The target is an XRE family transcriptional regulator from Hyphomicrobiales, possibly a single domain of it.

Target sequence: MLHVTEEPIHPGCVLFDDFIADFGLTFDQVAADTGIERAALDGLQYGHGAITAEIALRLARYFSTTPEFWLNLQRTYDLALASKTATGIDQIRPVAAA

Starting minibinder, 85 residues: SIVVKRKKKKLRHFLINVENSYEQGQVSEEFKNEVMDVYKEILAISDEDLELVNEKIKELIRIFKKYGTVLDHIIPLLERLLAQN

Structure prediction before any mutation:
């Protein structure tokens, strides 16, 4: 379904489009209520920074998700981006089984 | 329509975790397949057929409720999406 070759979805896009905007919240409300720094929220909105484990815990509590919901979004994004930008991966030989 | 396109975009956001959760052993293959099959049907529906898209979103909600998974927090998101017309 969602392949590494598709346009990757930054977790900040999901946070702002599907949670903050849909719930009618402001960035200041979210920062105050979660303790996440406003600068970190701003970075996430523009596709900078990452959902750290602490941010995932805070968002999960606030939005009634699991922390894994956020961390899985981050993992998928990181792999998709790395798959497009990394070089030399195909030249690595798998280790032979003993 | 712009509404159907928006619903399809949001569905992609909500459902990315279904495959991730399957890969992590958190949901069954049967659940993942049922959800993804309906999602593929939604993507094939004309962007002008809001009613059929909404019927398929209702089917997604039924599937989530049928299995009762760690992803149950997505059910309210699907319900909000269904109401956005």
């Amino acid at each position: 379904m969602l392949h590494v070759t598709e346009e990757p979805i930054h977790p900040g896009c999901v946070l702002f489009d599907d949670f903050i905007a849909d719930f009618g919240l402001t960035f200041d409300q979210v920062a105050a209520d979660t303790g996440i720094e406003r600068a970190a929220l701003d970075g996430l909105q523009y596709g900078h920074g990452a959902i750290t484990a602490e941010i995932a815990l805070r968002l999960a509590r606030y939005f009634s998700t699991t922390p894994e919901f956020w961390l899985n979004l981050q993992r998928t994004y990181d792999l998709a981006l790395a798959s497009k930008t990394a070089t030399g991966i195909d030249q690595i030989r798998p280790v032979a089984a003993a | 329509s712009i509404v159907v396109k928006r619903k399809k975009k949001k569905l992609r956001h909500f459902l990315i975790n279904v495959e991730n959760s399957y890969e992590q052993g958190q949901v069954s293959e049967e659940f993942k397949n049922e959800v993804m099959d309906v999602y593929k049907e939604i993507l094939a529906i004309s962007d002008e057929d809001l009613e059929l898209v909404n019927e398929k979103i209702k089917e997604l909600i039924r599937i989530f409720k049928k299995y009762g998974t760690v992803l149950d927090h997505i059910i309210p998101l699907l319900e909000r999406l269904l109401a956005q017309n």

Nothing here comes from a binding measurement; every structure and outcome is a prediction.

Step 1 makes the change N17F in helix 1 of the binder. The asparagine lies against target F69 and hydrogen bonds to both the F69 backbone and target N72. The variant scores below the starting design, which remains the parent sequence. With phenylalanine here, the binder cannot be placed reliably on the target. A plausible reason is that the bulky ring cannot supply the hydrogen bonds made by the small amide.

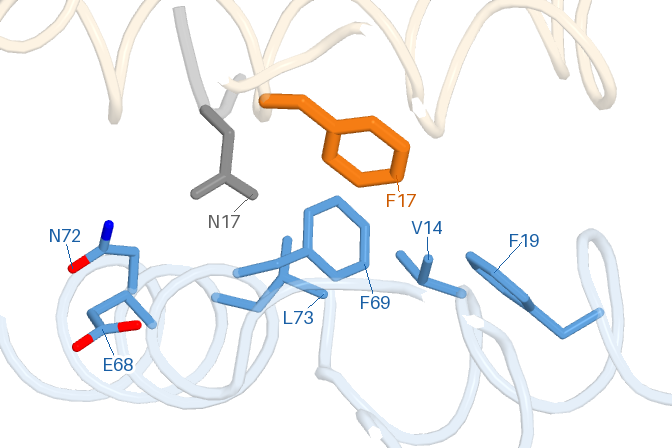
N17F, with the old side chain in gray, the new one in orange, and target residues including F69, N72 and L73 in blue. The close-ups each come from a single predicted structure, whose polar contacts are dashed; the text counts only contacts that most of the models share.

Step 2 is Y39F, in binder helix 2, where the tyrosine has no lasting contact with the target. It scores level with the parent sequence and is not kept. The phenylalanine rests against target L2, while binder R12 loses its hydrogen bond to the backbone of target E7. These differences may offset each other, or both may be minor.

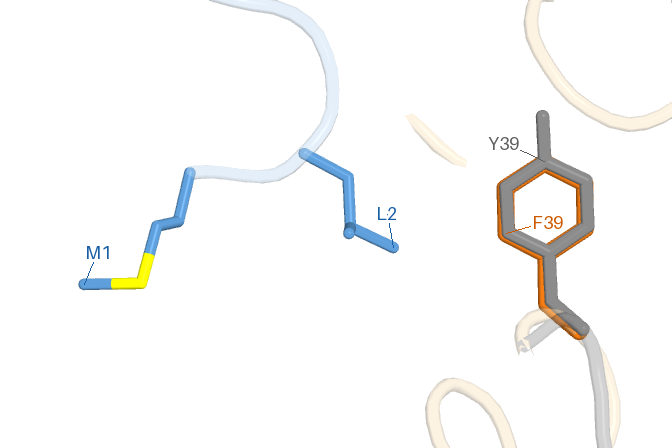
Y39F, shown with target M1 and L2.

Step 3 changes a binder loop residue, Q26K. The glutamine only grazes target E68. The variant is expected to be a stronger binder, and K26 enters the parent sequence. The lysine also makes only glancing contact with E68, so the contacts do not explain the gain. Longer-range attraction between the new positive charge and this acidic target is one possibility.

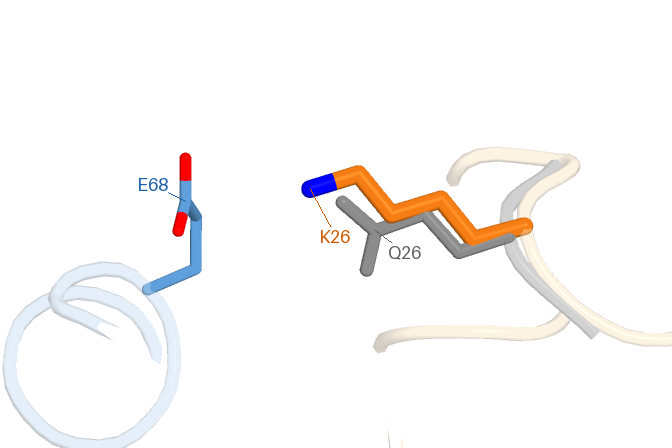
Q26K, shown with target E68.

Step 4 reverses a charge in binder helix 1 with E19R. In the current parent sequence, the glutamate sits against target M1 and L2 and hydrogen bonds to the L2 backbone and to target H3. The change scores below the parent sequence and is dropped. The arginine finds no consistent partner, and binder I16 loses its contact with target T76. Giving up the glutamate's hold on the target's N-terminus probably contributes to the cost.

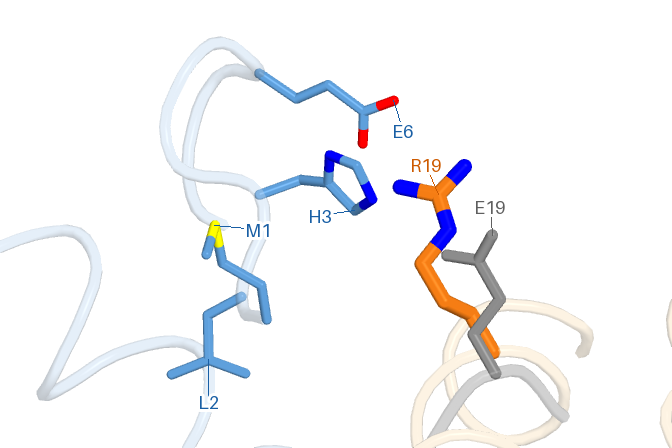
E19R, with target M1, L2, H3 and E6.

Step 5 is another charge reversal, K40D, at a lysine in binder helix 2 that does not regularly engage the target. Predicted binding is about the same, and the parent sequence keeps K40. The aspartate is equally uninvolved, which suggests that charge at this position matters little to the interface.

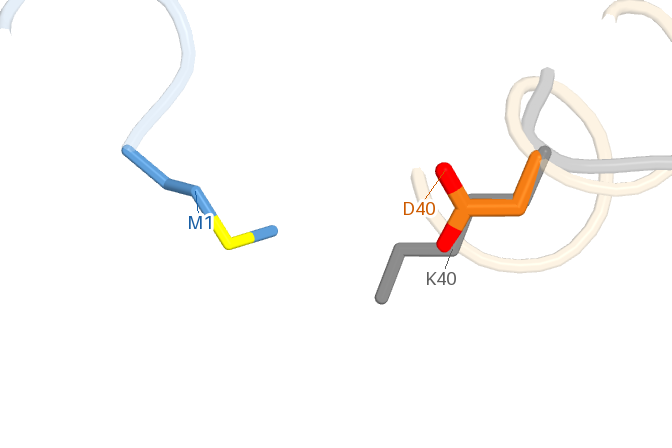
K40D, shown with target M1.

Step 6 returns to binder position 19 with E19L, again replacing the glutamate that contacts target M1, L2 and H3. This variant scores far below the parent sequence and is set aside. No dependable model of the complex emerges. Leucine cannot reproduce the glutamate's hydrogen bonds, which may matter in this parent sequence, but that does not explain why the penalty is so large.

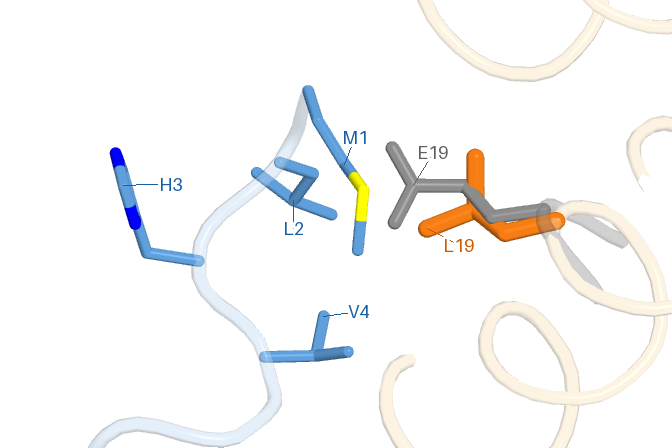
E19L, with target residues M1 through V4.

Step 7 shortens a side chain in binder helix 4, R80A. The arginine donates a hydrogen bond to the backbone of target D22 and lies along target F23. The alanine variant is expected to be a much weaker binder, so R80 stays. The bound arrangement becomes uncertain. A methyl group can neither donate that bond nor offer the same surface to an aromatic ring, so the change probably removes an anchor for helix 4.

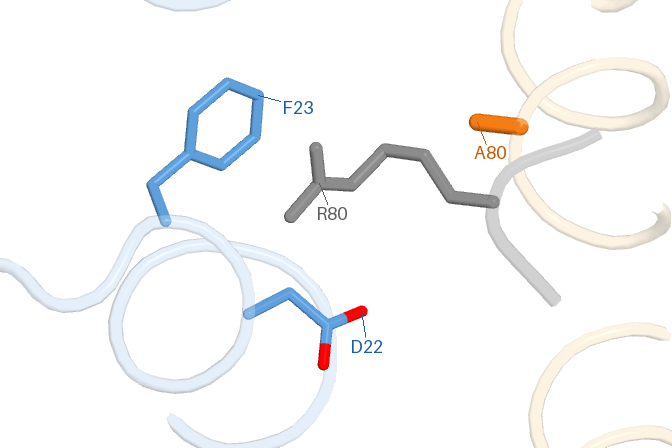
R80A, with target D22 and F23.

Step 8 puts an alanine in binder helix 1, N20A. The asparagine touches target N72 and hydrogen bonds to target R75 and T76. The variant scores above the parent sequence and replaces it, carrying A20 forward with K26. The alanine keeps the N72 contact and gives up the hydrogen bonds, so the contacts alone do not account for the improvement. Alanine favors a helix more than asparagine does, and the lost bonds may have done little to repay the cost of removing water from the amide.

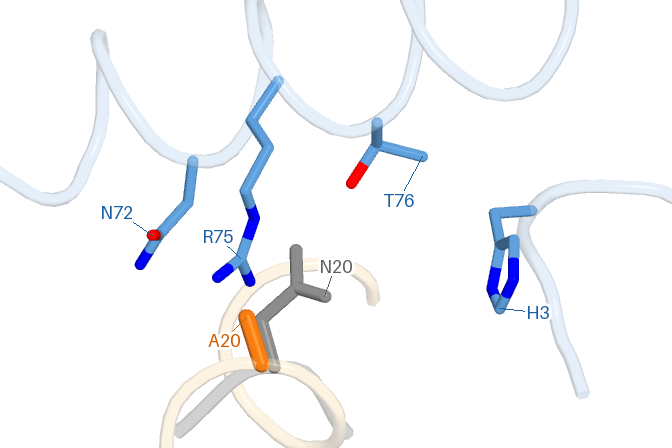
N20A, with target H3, N72, R75 and T76.

Step 9 is F14H, also in binder helix 1, where the phenyl ring leans on target D18. The outcome is essentially a tie, and the parent sequence retains F14. Histidine preserves the contact and adds a hydrogen bond to D18. The new bond may simply compensate for the smaller, more polar ring.

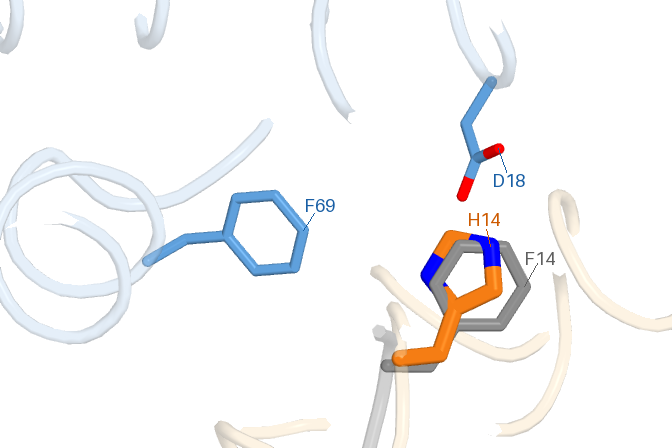
F14H, with target D18 and F69.

Step 10 changes the neighboring binder residue, H13S. This histidine nestles among target I9, V14 and D18 and hydrogen bonds to D18. A weaker binder is expected, and the change is not carried forward. The serine only brushes target I9, V14, D18 and L73, although binder R12 picks up a contact with target L2. Serine appears too short to fill the space or take over the hydrogen bond, despite being polar.

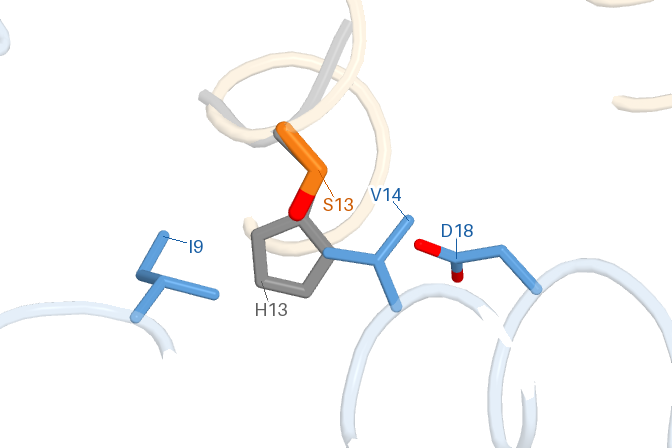
H13S, with target I9, V14 and D18.

Step 11 revisits binder position 17 with N17E. The asparagine fits against target F69 and N72, hydrogen bonding to the backbone of the former and to the latter. Glutamate scores far below the parent sequence, which keeps N17. The prediction does not settle on a bound structure. Glutamate is longer, is charged and has no side-chain donor for a backbone carbonyl. Together with N17F, this suggests a site that needs both the compact size and the hydrogen bonding of asparagine.

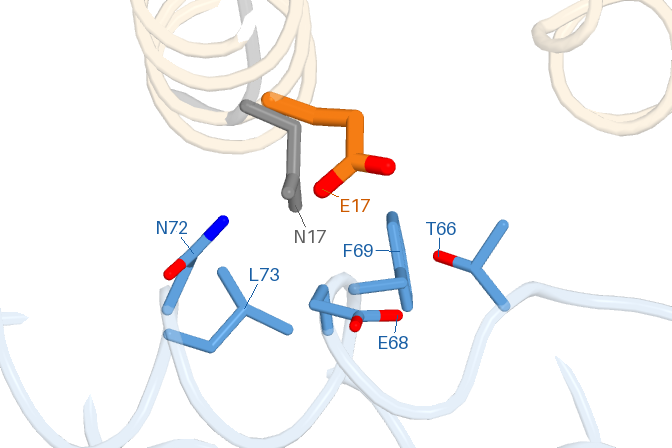
N17E, with target residues including E68, F69 and N72.

Step 12 makes the change M36F in binder helix 2, where the methionine meets target L2. The variant scores neither clearly above nor clearly below the parent sequence, and M36 is retained. The phenylalanine contacts target M1 instead. One hydrophobic contact at the end of the target chain seems to be worth about as much as the other.

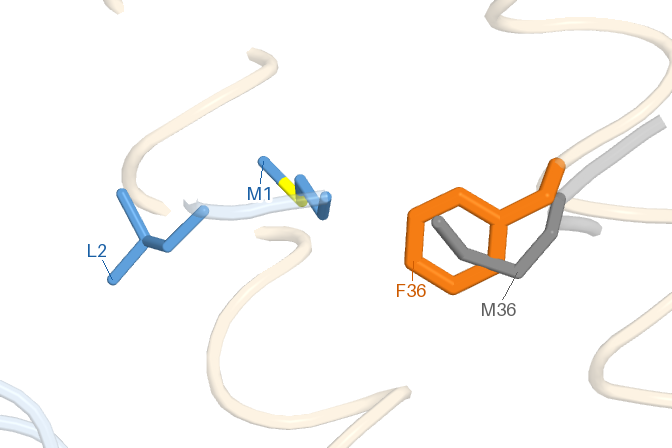
M36F, with target M1 and L2.

Step 13 is E19F. In the present parent sequence, which includes A20, binder E19 makes only a hydrogen bond to the backbone of target M1. Expected binding is largely unchanged, and the change is not adopted. The ring makes slight contact with target H3. The glutamate is less engaged here than it was when arginine and leucine were tried, so there may be less to lose by replacing it.

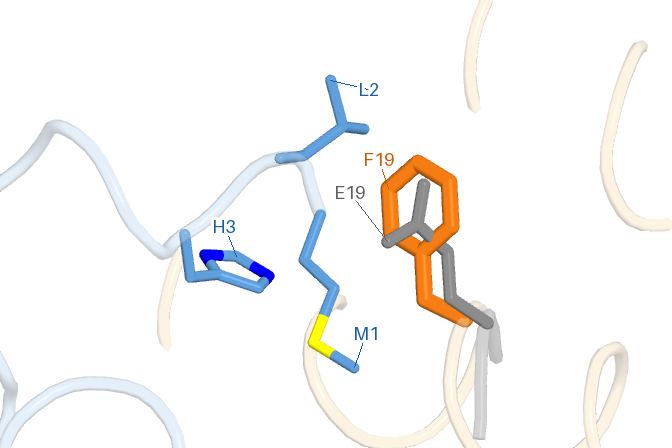
E19F, with target M1, L2 and H3.

Step 14 moves to binder helix 4 for H73N. The histidine rests on target T65 and F69. The two designs score about equally, leaving the parent sequence as it is. Asparagine holds on to T65 but no longer reaches F69, and binder R12 gains a contact with target L2. Either the contact between H73 and F69 contributes little, or the adjustment elsewhere makes up for it.

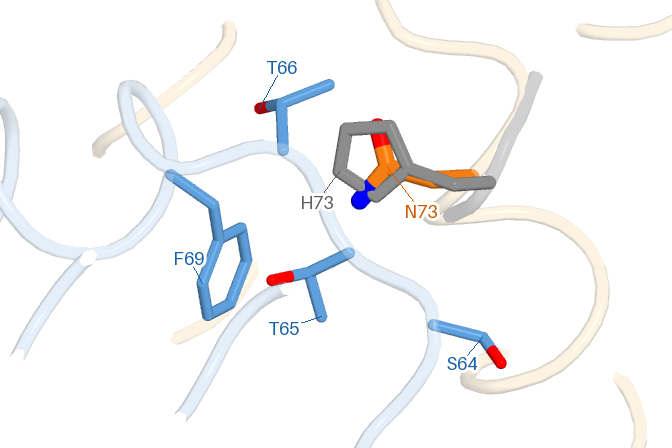
H73N, with target S64, T65, T66 and F69.

Step 15 tries a different ring at binder position 14, F14W, in place of the phenylalanine lying against target D18. The variant is expected to be a stronger binder, and W14 joins A20 and K26 in the parent sequence. Tryptophan both contacts D18 and hydrogen bonds to it. Histidine did the same without a gain, so the bond alone is unlikely to be the reason. The advantage may come from pairing a hydrogen bond donor with a broad aromatic surface.

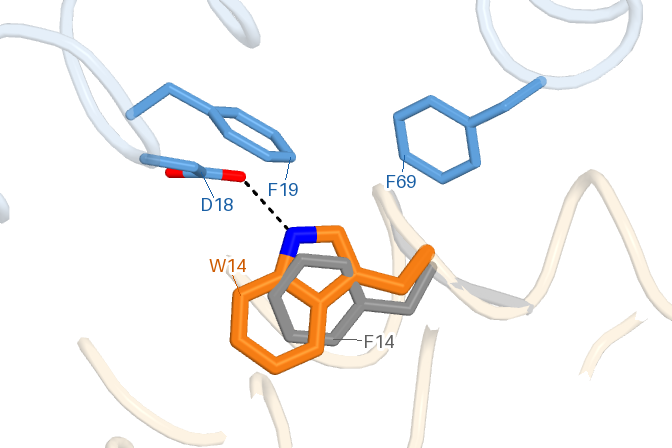
F14W, with target D18, F19 and F69.

Step 16 is E19V, made in a parent sequence where binder E19 no longer has a persistent target contact. It scores on a par with that sequence and is not kept. Valine likewise has no regular partner, while binder K26 forms a salt bridge with target E68 that brings no evident net gain. Across the variants at position 19, the cost of replacement seems to follow how engaged the glutamate is, although side chain and parent sequence both differ in these comparisons.

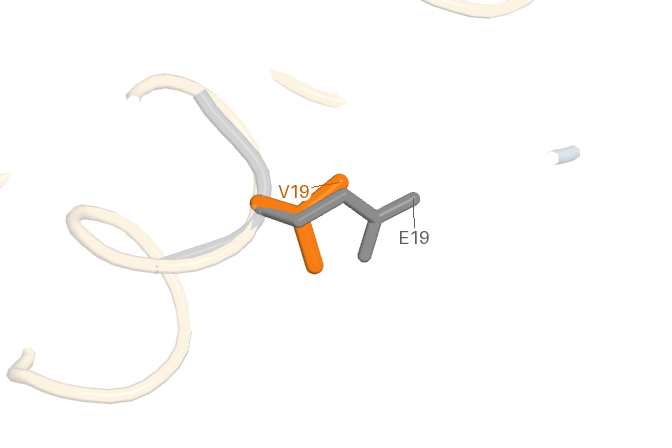
E19V, with no target residue near enough to be drawn.

Step 17 makes the change I16S in binder helix 1, where the isoleucine fits against target L73 and T76. The variant scores far below the parent sequence and is discarded. Serine makes only marginal contact with target L2 and L73, and binder Q84 loses a hydrogen bond to target D22. The likely cause is the loss of hydrophobic packing in the middle of the binding helix, which a small polar side chain cannot replace.

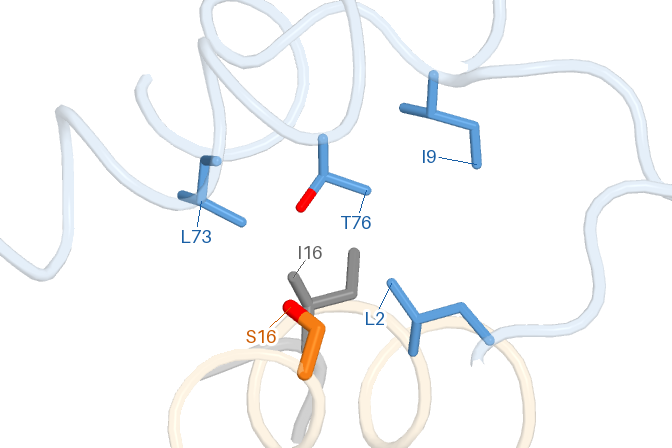
I16S, with target L2, I9, L73 and T76.

The best design overall is the one from step 15, carrying F14W, N20A and Q26K. It scores far above the starting design, and its interface is predicted with confidence.

Final sequence: SIVVKRKKKKLRHWLINVEASYEQGKVSEEFKNEVMDVYKEILAISDEDLELVNEKIKELIRIFKKYGTVLDHIIPLLERLLAQN

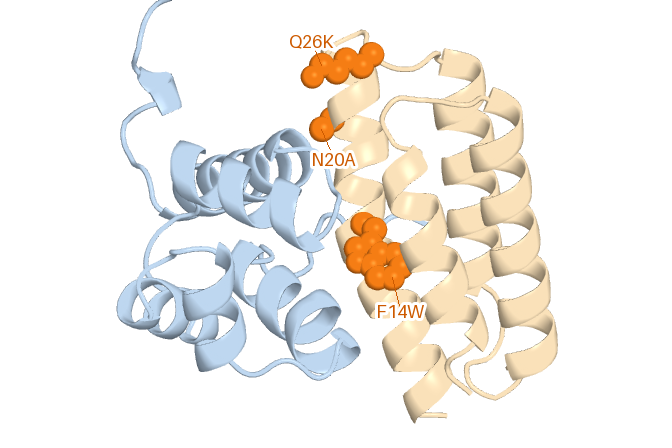
The whole final complex, with the target in pale blue, the binder in pale orange and the side chains that differ from the start as orange spheres.

Against this target, the predictions favor a binder that engages mainly through helix 1, with support from helix 4. On helix 1, they favor a histidine at position 13 to fill the space by target I9, V14 and D18, and a large aromatic donor, tryptophan, at 14 beside D18. They also favor a hydrophobic isoleucine at 16 against target L73 and T76, and an asparagine at 17 to bond with target N72 and the F69 backbone. Alanine is preferred to asparagine at 20, and lysine to glutamine at loop position 26 near target E68. On helix 4, the preference is for a long arginine at 80 that reaches target D22 and F23. The final model also has salt bridges from binder K10, R12 and E23 to target D22, E6 and R75 respectively, and binder L77 against target F19, though no step tests these.

Predicted binding suffers when binder positions 13, 16 or 80 are cut down to small side chains, or when 17 becomes bulky or acidic. Glutamate is the safest choice at 19, where no replacement improves on it and some cost a good deal. Positions 36, 39, 40 and 73 tolerate the changes tried. An extra hydrogen bond or salt bridge does not by itself promise stronger predicted binding, and the size and fit of the side chain appear to matter at least as much.